The target is a cold-shock protein from Plantactinospora.

Target sequence: MGPAGKPPKDPTDRIPADTIGGWITRGGSGPCYGLVDDDGVEYALHGTGAGTLAVGTRVVATIGPAPADVDCGPGRPVQLRSVRRLT

Starting nanobody binder, numbered sequentially along the chain: QVQLVETGGGLVQPGGSLRLSCTASGFDSSRYAMTWYRQAPGKQRELVAVITSDGGWTNYTDSVRGRFTISRDNTKNMVYLQMNSLKPEDTAVYYCNVQSSDSWGQGTQVTVSS

Predicted complex (target, then binder):
Amino acid sequence: MGPAGKPPKDPTDRIPADTIGGWITRGGSGPCYGLVDDDGVEYALHGTGAGTLAVGTRVVATIGPAPADVDCGPGRPVQLRSVRRLT
Amino acid sequence: QVQLVETGGGLVQPGGSLRLSCTASGFDSSRYAMTWYRQAPGKQRELVAVITSDGGWTNYTDSVRGRFTISRDNTKNMVYLQMNSLKPEDTAVYYCNVQSSDSWGQGTQVTVSS
């Protein structure tokens, strides 16, 4: 079993700075991306400066609480602070 | 209240096929990634497949890749698992889940035996 986590209770729940691994599910040049982590949790990532990420890229990302009033599509909204591509 | 109901399990010979269904209610499943998990007796529950909220991306654990296909119909709040080329090691109770939540259905038993 992956983590015993629950769905987010509401979009404004604070997420501490954290590291997640997963796959890019919605790509492009940003600032919005999609990611599914190793436990099947979908994230809506918002971040500038991460550049182009292709769908299917394996990444390790650091995340933080999403800014208010940002909508990057489906998933748990988070700020993308950094991203590292894995081979 | 989140409710997940799995159906479609059964007894099948090796090499056979089954199609599992997951009916979601009490929430709009189209907003969330959905997963299939399985648990064999005496083993930890393991992730089998994941599908994103819009169905645009899927992934699988290595032991089922190429044999199982996850899909969804968001107009019906349904998720499916097509299981082909079944093997005895696929024997387990199969569960669907939403965003790795604590809400679980009863599961559906899949038994692959000669």

All structures and effects on binding described here are computed predictions, and none has been tested by experiment.

## Trial 1: W57M

The binder's Trp57, in CDR2, rests against target Trp23, Thr25 and Val36. With W57M, the design ranks lower than the starting sequence. Methionine still reaches target Trp23 and Thr25 but loses Val36, and the binder shifts. A flexible chain probably covers this patch less well than a broad ring.

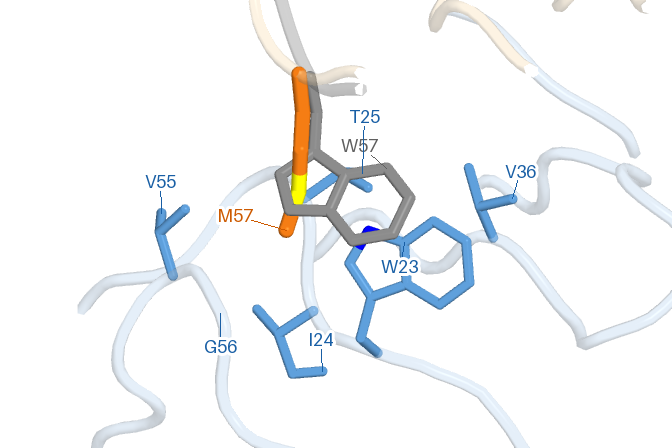
W57M, with the old side chain in gray, the new one in orange, and target residues including Trp23, Thr25 and Val36 in blue. The close-ups each come from a single predicted structure, whose polar contacts are dashed; the discussion ignores those that don't recur across predictions.

## Trial 2: N59S/D102E

This pair changes binder Asn59, which grazes target Trp23, and binder Asp102, which grazes target Gly5 and Lys6. Predicted affinity is about the same, and the parent sequence stays. Ser59 has no steady partner and Glu102 only brushes target Lys6 and Lys9, so both appear peripheral in this pose.

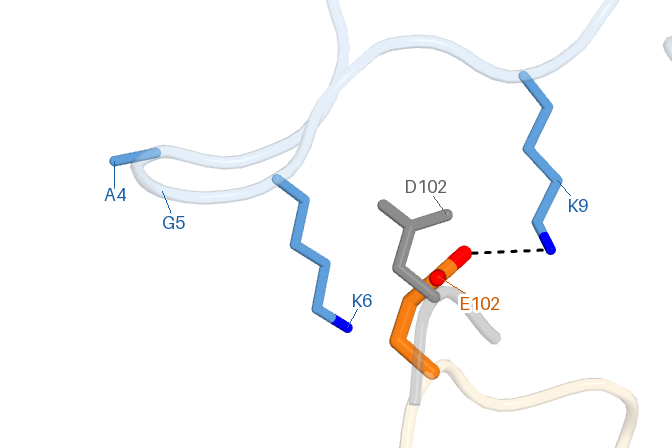
D102E near target Gly5, Lys6 and Lys9.

## Trial 3: S100G

In the binder's CDR3, Ser100 lightly touches target Gly5, Lys6, Asp39 and Val41. S100G is expected to hurt. The pose moves, parting binder Leu47 from target Asp39 and binder Val50 from target Val36. Glycine may loosen the loop, since serine has little direct contact to lose.

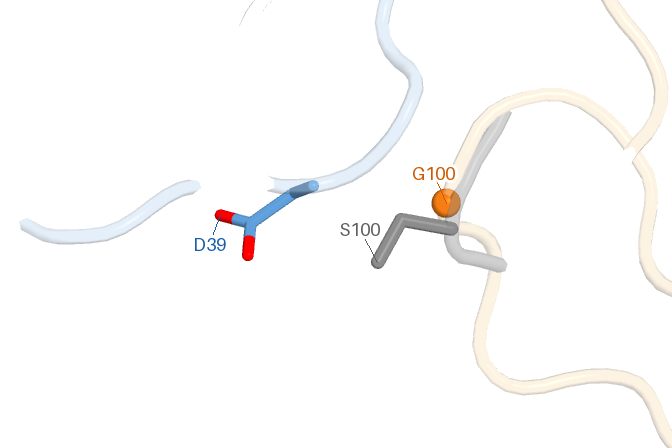
S100G near target Asp39, with the old binder laid onto the new pose.

## Trial 4: T52S/W57F

Binder Thr52 lies against target Thr25 and Glu42, while binder Trp57 covers target Trp23, Thr25 and Val36. T52S/W57F is predicted to be harmless, but brings no gain and is not kept. Serine retains only target Thr25, whereas phenylalanine keeps tryptophan's partners, suggesting that a smaller aromatic ring can serve here.

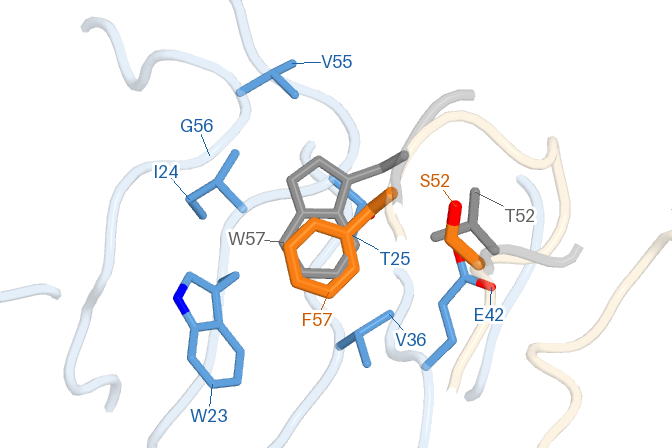
T52S/W57F beside target Trp23, Thr25, Val36 and Glu42.

## Trial 5: T35N/S100Y

These mutations replace binder Thr35, which skims target Gly40 from CDR1, and binder Ser100, with its light contacts around target Asp39 and Val41. Predicted affinity decreases sharply. Tyrosine meets target Val41 and Arg76 and hydrogen-bonds to the Glu42 backbone, but the binder's framework residues Tyr37 and Leu47 let go of target Asp39. Making room for the ring may cost more than its contacts return, though the mutations are not separated.

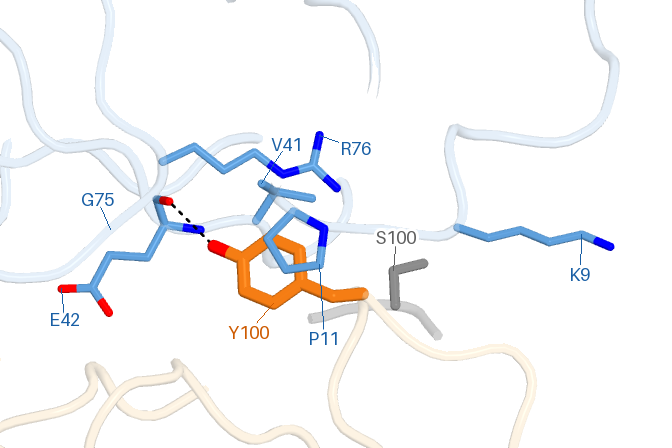
S100Y near target Val41, Glu42 and Arg76, with the old binder laid onto the new pose.

## Trial 6: S53P/S100Y

Tyrosine again replaces the lightly engaged binder Ser100, now alongside proline at binder Ser53, which hydrogen-bonds to target Glu42 through both backbone and side chain and touches target Pro74. The variant ranks far lower, and no reliable complex emerges. Proline has no backbone NH to donate, a plausible cause, but the tyrosine may also contribute.

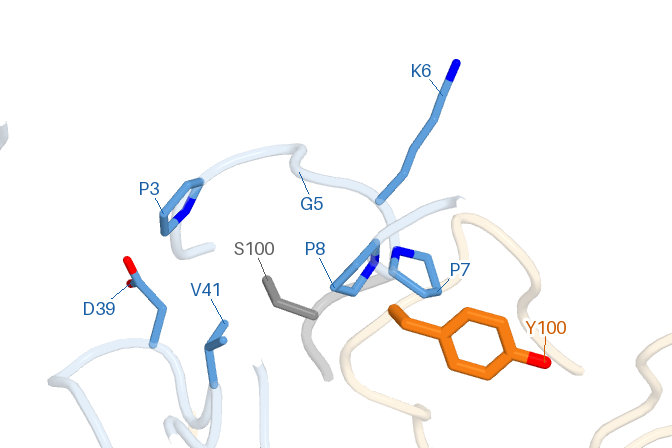
S100Y laid onto the earlier pose, near target Lys6, Asp39 and Val41.

## Trial 7: T35N/S100R

Binder Thr35 and Ser100, at the fringe of target Gly40 and Asp39 respectively, become asparagine and arginine. The pair is inferior by the score. Asn35 hydrogen-bonds to the target's Gly40 backbone and Arg100 forms a salt bridge with target Asp39, while binder Leu47 loses that aspartate. The new contacts look favorable and do not explain the decline.

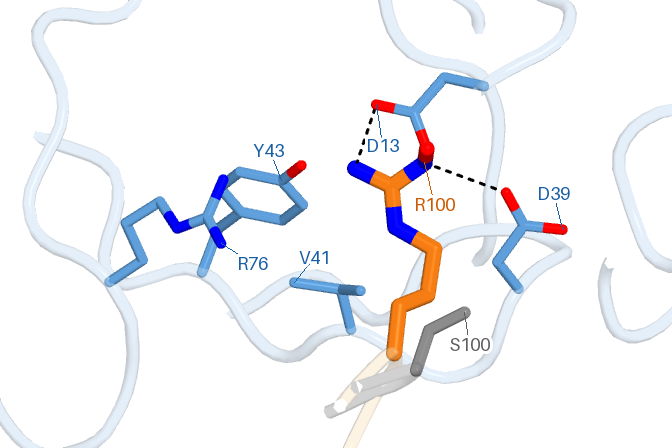
S100R near target Asp13, Asp39 and Val41, with the old binder laid onto the new pose.

## Trial 8: A33N

The binder's Ala33, in CDR1, makes glancing contact with target Gly40 and Glu42. A33N is predicted to be very harmful. The variant cannot be placed with confidence, perhaps because a larger polar side chain fits poorly so close to the target's strand.

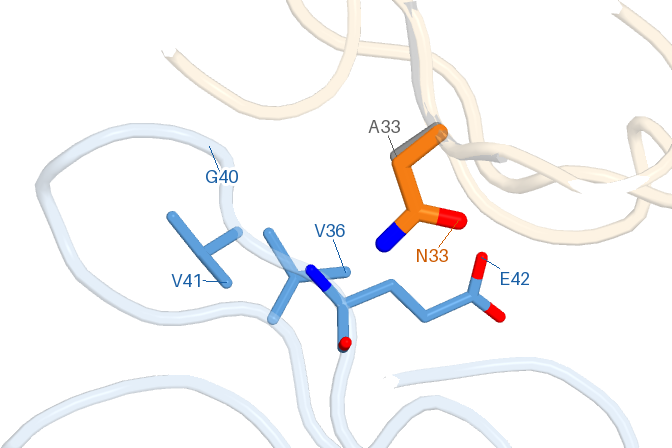
A33N laid onto the earlier pose, near target Gly40, Val41 and Glu42.

## Trial 9: S101R

Binder Ser101, in CDR3, only just reaches target Pro7. With S101R, predicted affinity increases, and this variant becomes the parent sequence. The pose shifts, leaving arginine in faint contact with target Thr12. Its charge may suit the neighboring target Asp10 and Asp13, but its direct contacts do not account for the gain.

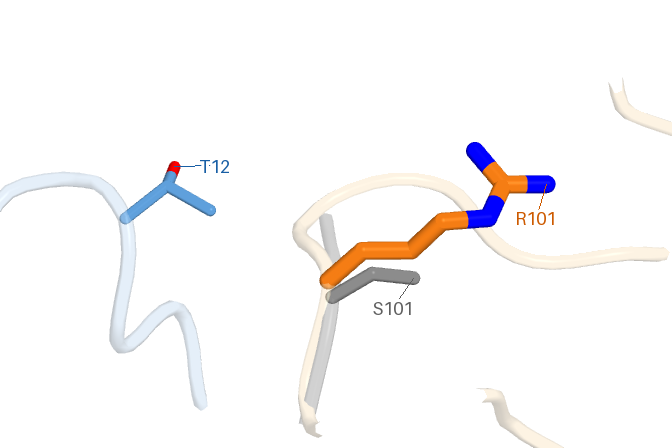
S101R near target Thr12, with the old binder laid onto the new pose.

## Trial 10: R101Y

Tyrosine replaces the binder's new Arg101, which brushes target Thr12. The result ranks far lower than the parent sequence. Tyrosine grazes target Pro7, Pro8 and Lys9, while binder Arg31, Ala33 and Thr35 lose contacts with target Gly75, Glu42 and Gly40, respectively. A change in CDR3 thus seems to unseat CDR1.

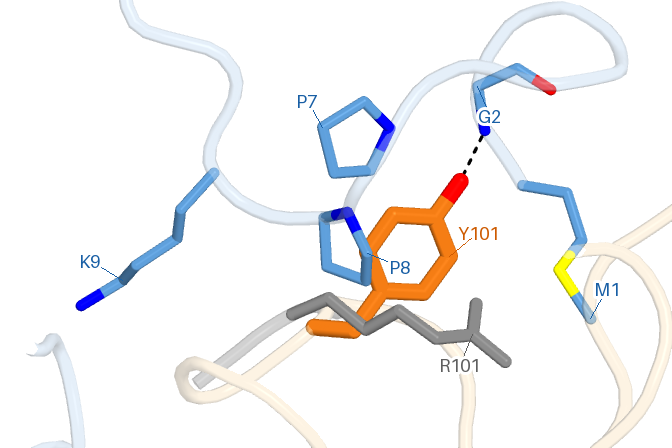
R101Y near target Pro7, Pro8 and Lys9, with the old binder laid onto the new pose.

## Trial 11: T35I/V50A

In the parent sequence, binder Thr35 and Val50 both sit against target Gly40. T35I/V50A is expected to hurt badly, and it yields no dependable pose. Enlarging one side chain while trimming the other may spoil the close fit around the glycine, although either mutation could be responsible.

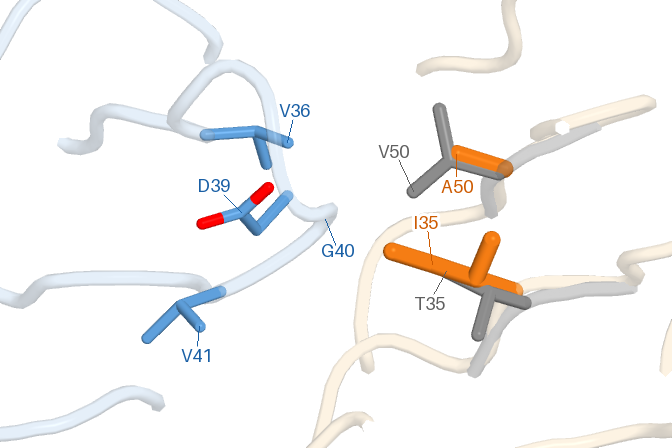
T35I/V50A laid onto the earlier pose, near target Val36, Asp39 and Gly40.

## Trial 12: S100G/D102N

Binder Ser100 now skims target Thr12, Arg14, Asp39 and Val41, and binder Asp102 lies close to the like-charged target Asp13. S100G/D102N ranks higher and becomes the parent sequence. Asn102 hydrogen-bonds through its backbone to target Asp13 and leans on Arg14, and binder Gln99 gains a hydrogen bond to target Asp10. Relief of charge repulsion is a likely reason, though this pair does not isolate it.

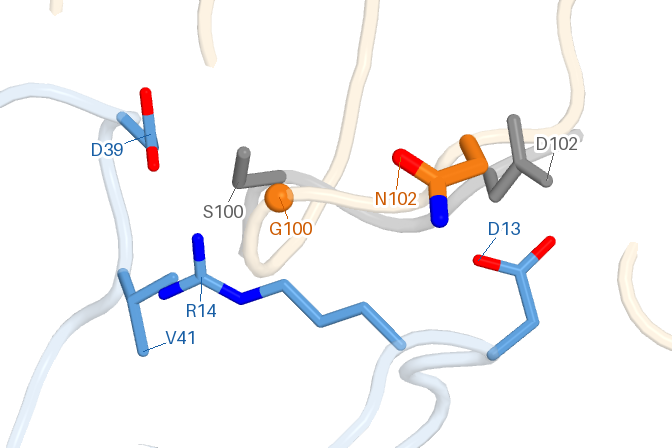
S100G/D102N near target Asp13, Arg14 and Asp39, with the old binder laid onto the new pose.

## Trial 13: A33V/Q99N

Binder Ala33 now rests on target Glu42 and bonds to it through its own backbone. Binder Gln99 touches target Pro11 and Val41 and hydrogen-bonds with target Asp10, Thr12 and the Glu42 backbone. With A33V/Q99N, predicted affinity decreases. Valine keeps the backbone bond and adds target Thr25 and Val36, but asparagine makes only faint contacts. Being one carbon shorter than glutamine, it probably cannot span the same gap.

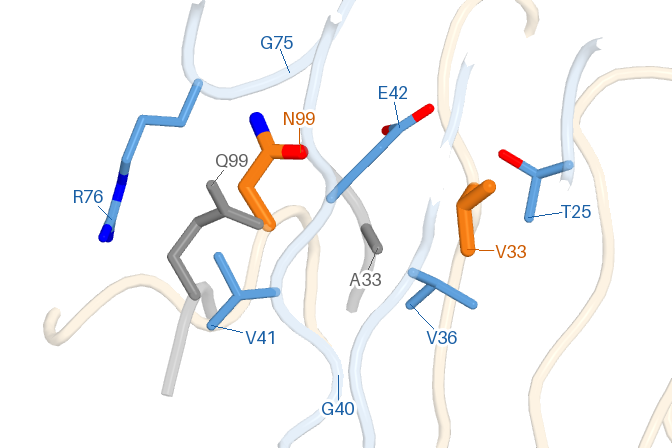
A33V/Q99N among target Thr25, Val36, Val41 and Glu42.

## Trial 14: Q99T

Q99T changes only binder Gln99, which links the target's Asp10–Thr12 loop to its Val41–Glu42 strand. The variant is far inferior by the score and has no trustworthy pose. Short, branched threonine presumably lacks the reach to replace glutamine's amide.

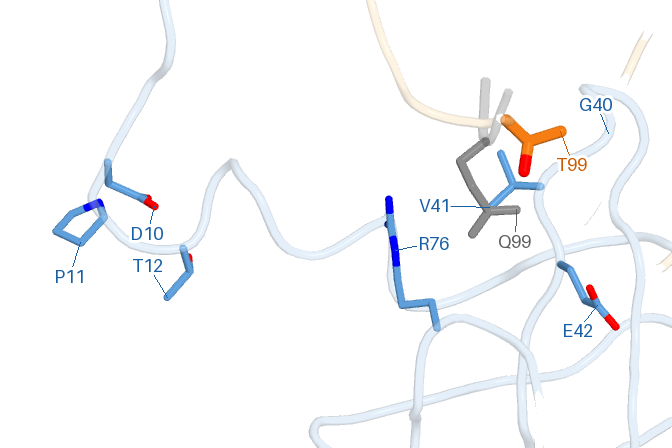
Q99T near target Asp10, Pro11, Val41 and Glu42.

## Trial 15: Q99Y/G100W

Aromatic residues replace binder Gln99, with its bond to the target's Glu42 backbone, and binder Gly100, which lightly touches target Thr12, Arg14, Asp39 and Val41. The pair is predicted to be very harmful. No convincing complex is modeled, possibly because the rings crowd the interface as well as removing the amide.

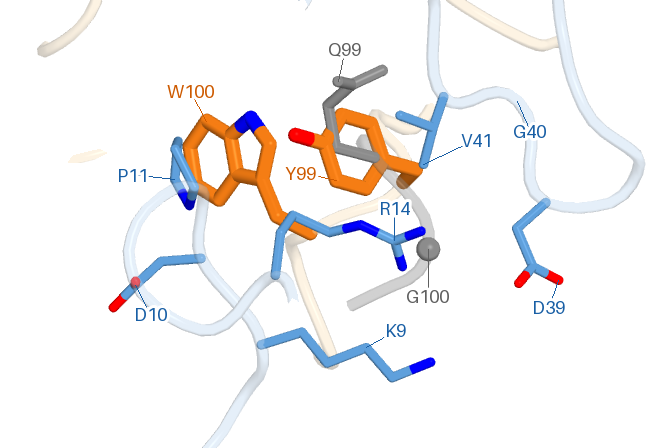
Q99Y/G100W near target Pro11, Arg14, Asp39 and Val41.

## Trial 16: S53G/G100S

S53G removes a binder side chain that hydrogen-bonds to target Glu42 and touches Pro74, while G100S restores serine where glycine skims target Arg14 and its surroundings. The design is superior by the score and becomes the parent sequence. Gly53 keeps the backbone bond to target Glu42, Ser100 settles against target Arg14, and binder Arg31 gains a salt bridge with target Asp71. A subtle reseating may explain the gain, but neither mutation can be credited alone.

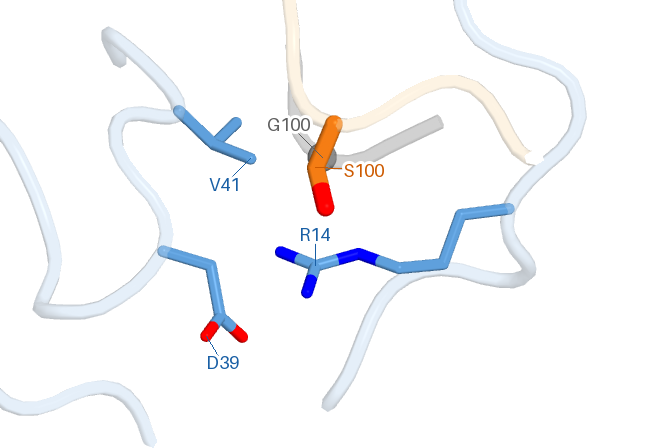
G100S beside target Arg14, Asp39 and Val41.

## Trial 17: T52I/Q99L

Binder Thr52 contacts target Thr25 and Glu42, and binder Gln99 lies against target Pro11, Thr12, Val41 and Glu42. T52I/Q99L ranks far lower, with no reliable placement on the target. Leucine cannot make glutamine's side-chain hydrogen bond, and the bulkier isoleucine may add to the problem.

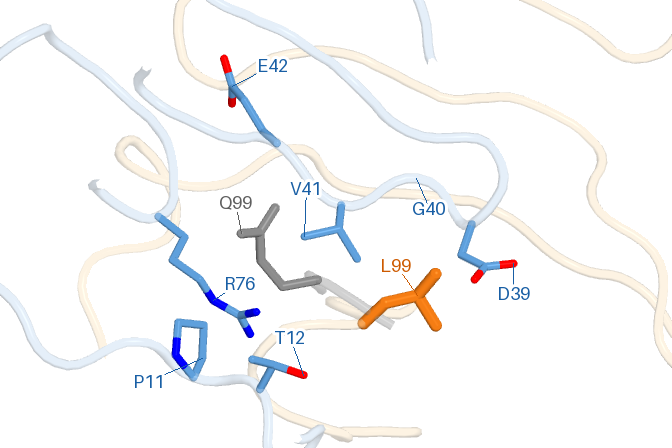
Q99L laid onto the earlier pose, near target Pro11, Thr12, Val41 and Glu42.

## Trial 18: N102K

Binder Asn102 hydrogen-bonds to target Asp13 through both backbone and side chain. N102K leaves predicted affinity about unchanged and is not kept. Lysine retains the backbone bond and lies along target Asp13 and Arg14, suggesting that avoiding a negative charge matters more here than having an amide.

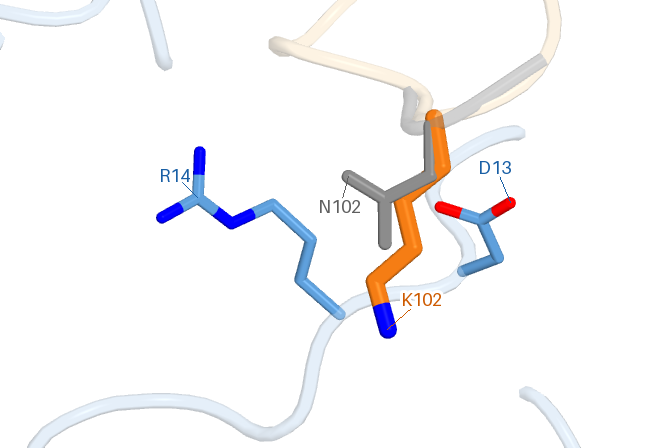
N102K beside target Asp13 and Arg14.

## The resulting design

The best design carries S53G/S101R/D102N, with position 100 back to serine. It ranks far higher than the starting sequence, and its interface is predicted with confidence.

Final sequence: QVQLVETGGGLVQPGGSLRLSCTASGFDSSRYAMTWYRQAPGKQRELVAVITGDGGWTNYTDSVRGRFTISRDNTKNMVYLQMNSLKPEDTAVYYCNVQSRNSWGQGTQVTVSS

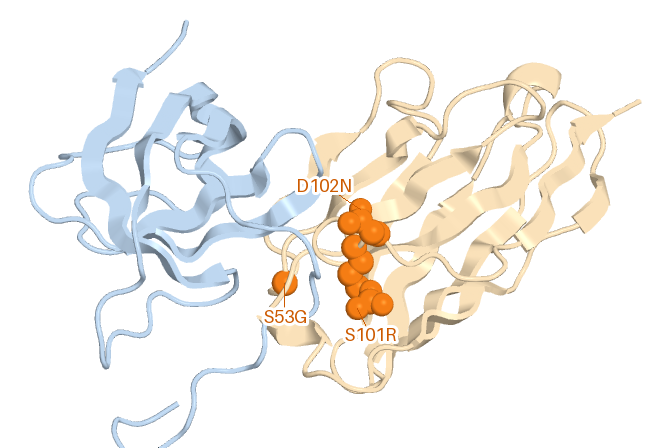
The final complex, with the target in pale blue, the binder in pale orange and the side chains that differ from the start as orange spheres.

## What this target wants from a binder

The predictions favor a binder that holds both the target's Val41–Glu42 strand and its Lys9–Arg14 loop. Binder Gln99 joins them with a long, polar side chain, and every variant replacing it ranks lower. Binder positions 33 and 53 offer backbone hydrogen bonds to target Glu42, and small residues suit them: alanine at 33, and glycine or serine at 53.

Around this center, the models prefer an aromatic ring at binder position 57 over target Trp23, Thr25 and Val36. Beside the target's acidic Asp10–Asp13 stretch, they favor arginine at binder position 101 and asparagine or lysine at 102. Binder Arg31, Tyr32 and Tyr37 add polar contacts to target Asp71, Asp10 and Asp39, respectively, although no trial varies them.

In the binder, the predictions argue against asparagine at 33, methionine at 57 and tyrosine at 101. With less certainty, because the evidence comes from paired mutations, they also disfavor proline at 53, bulky residues at 100, replacing Thr35 and leaving a negative charge at 102 next to target Asp13.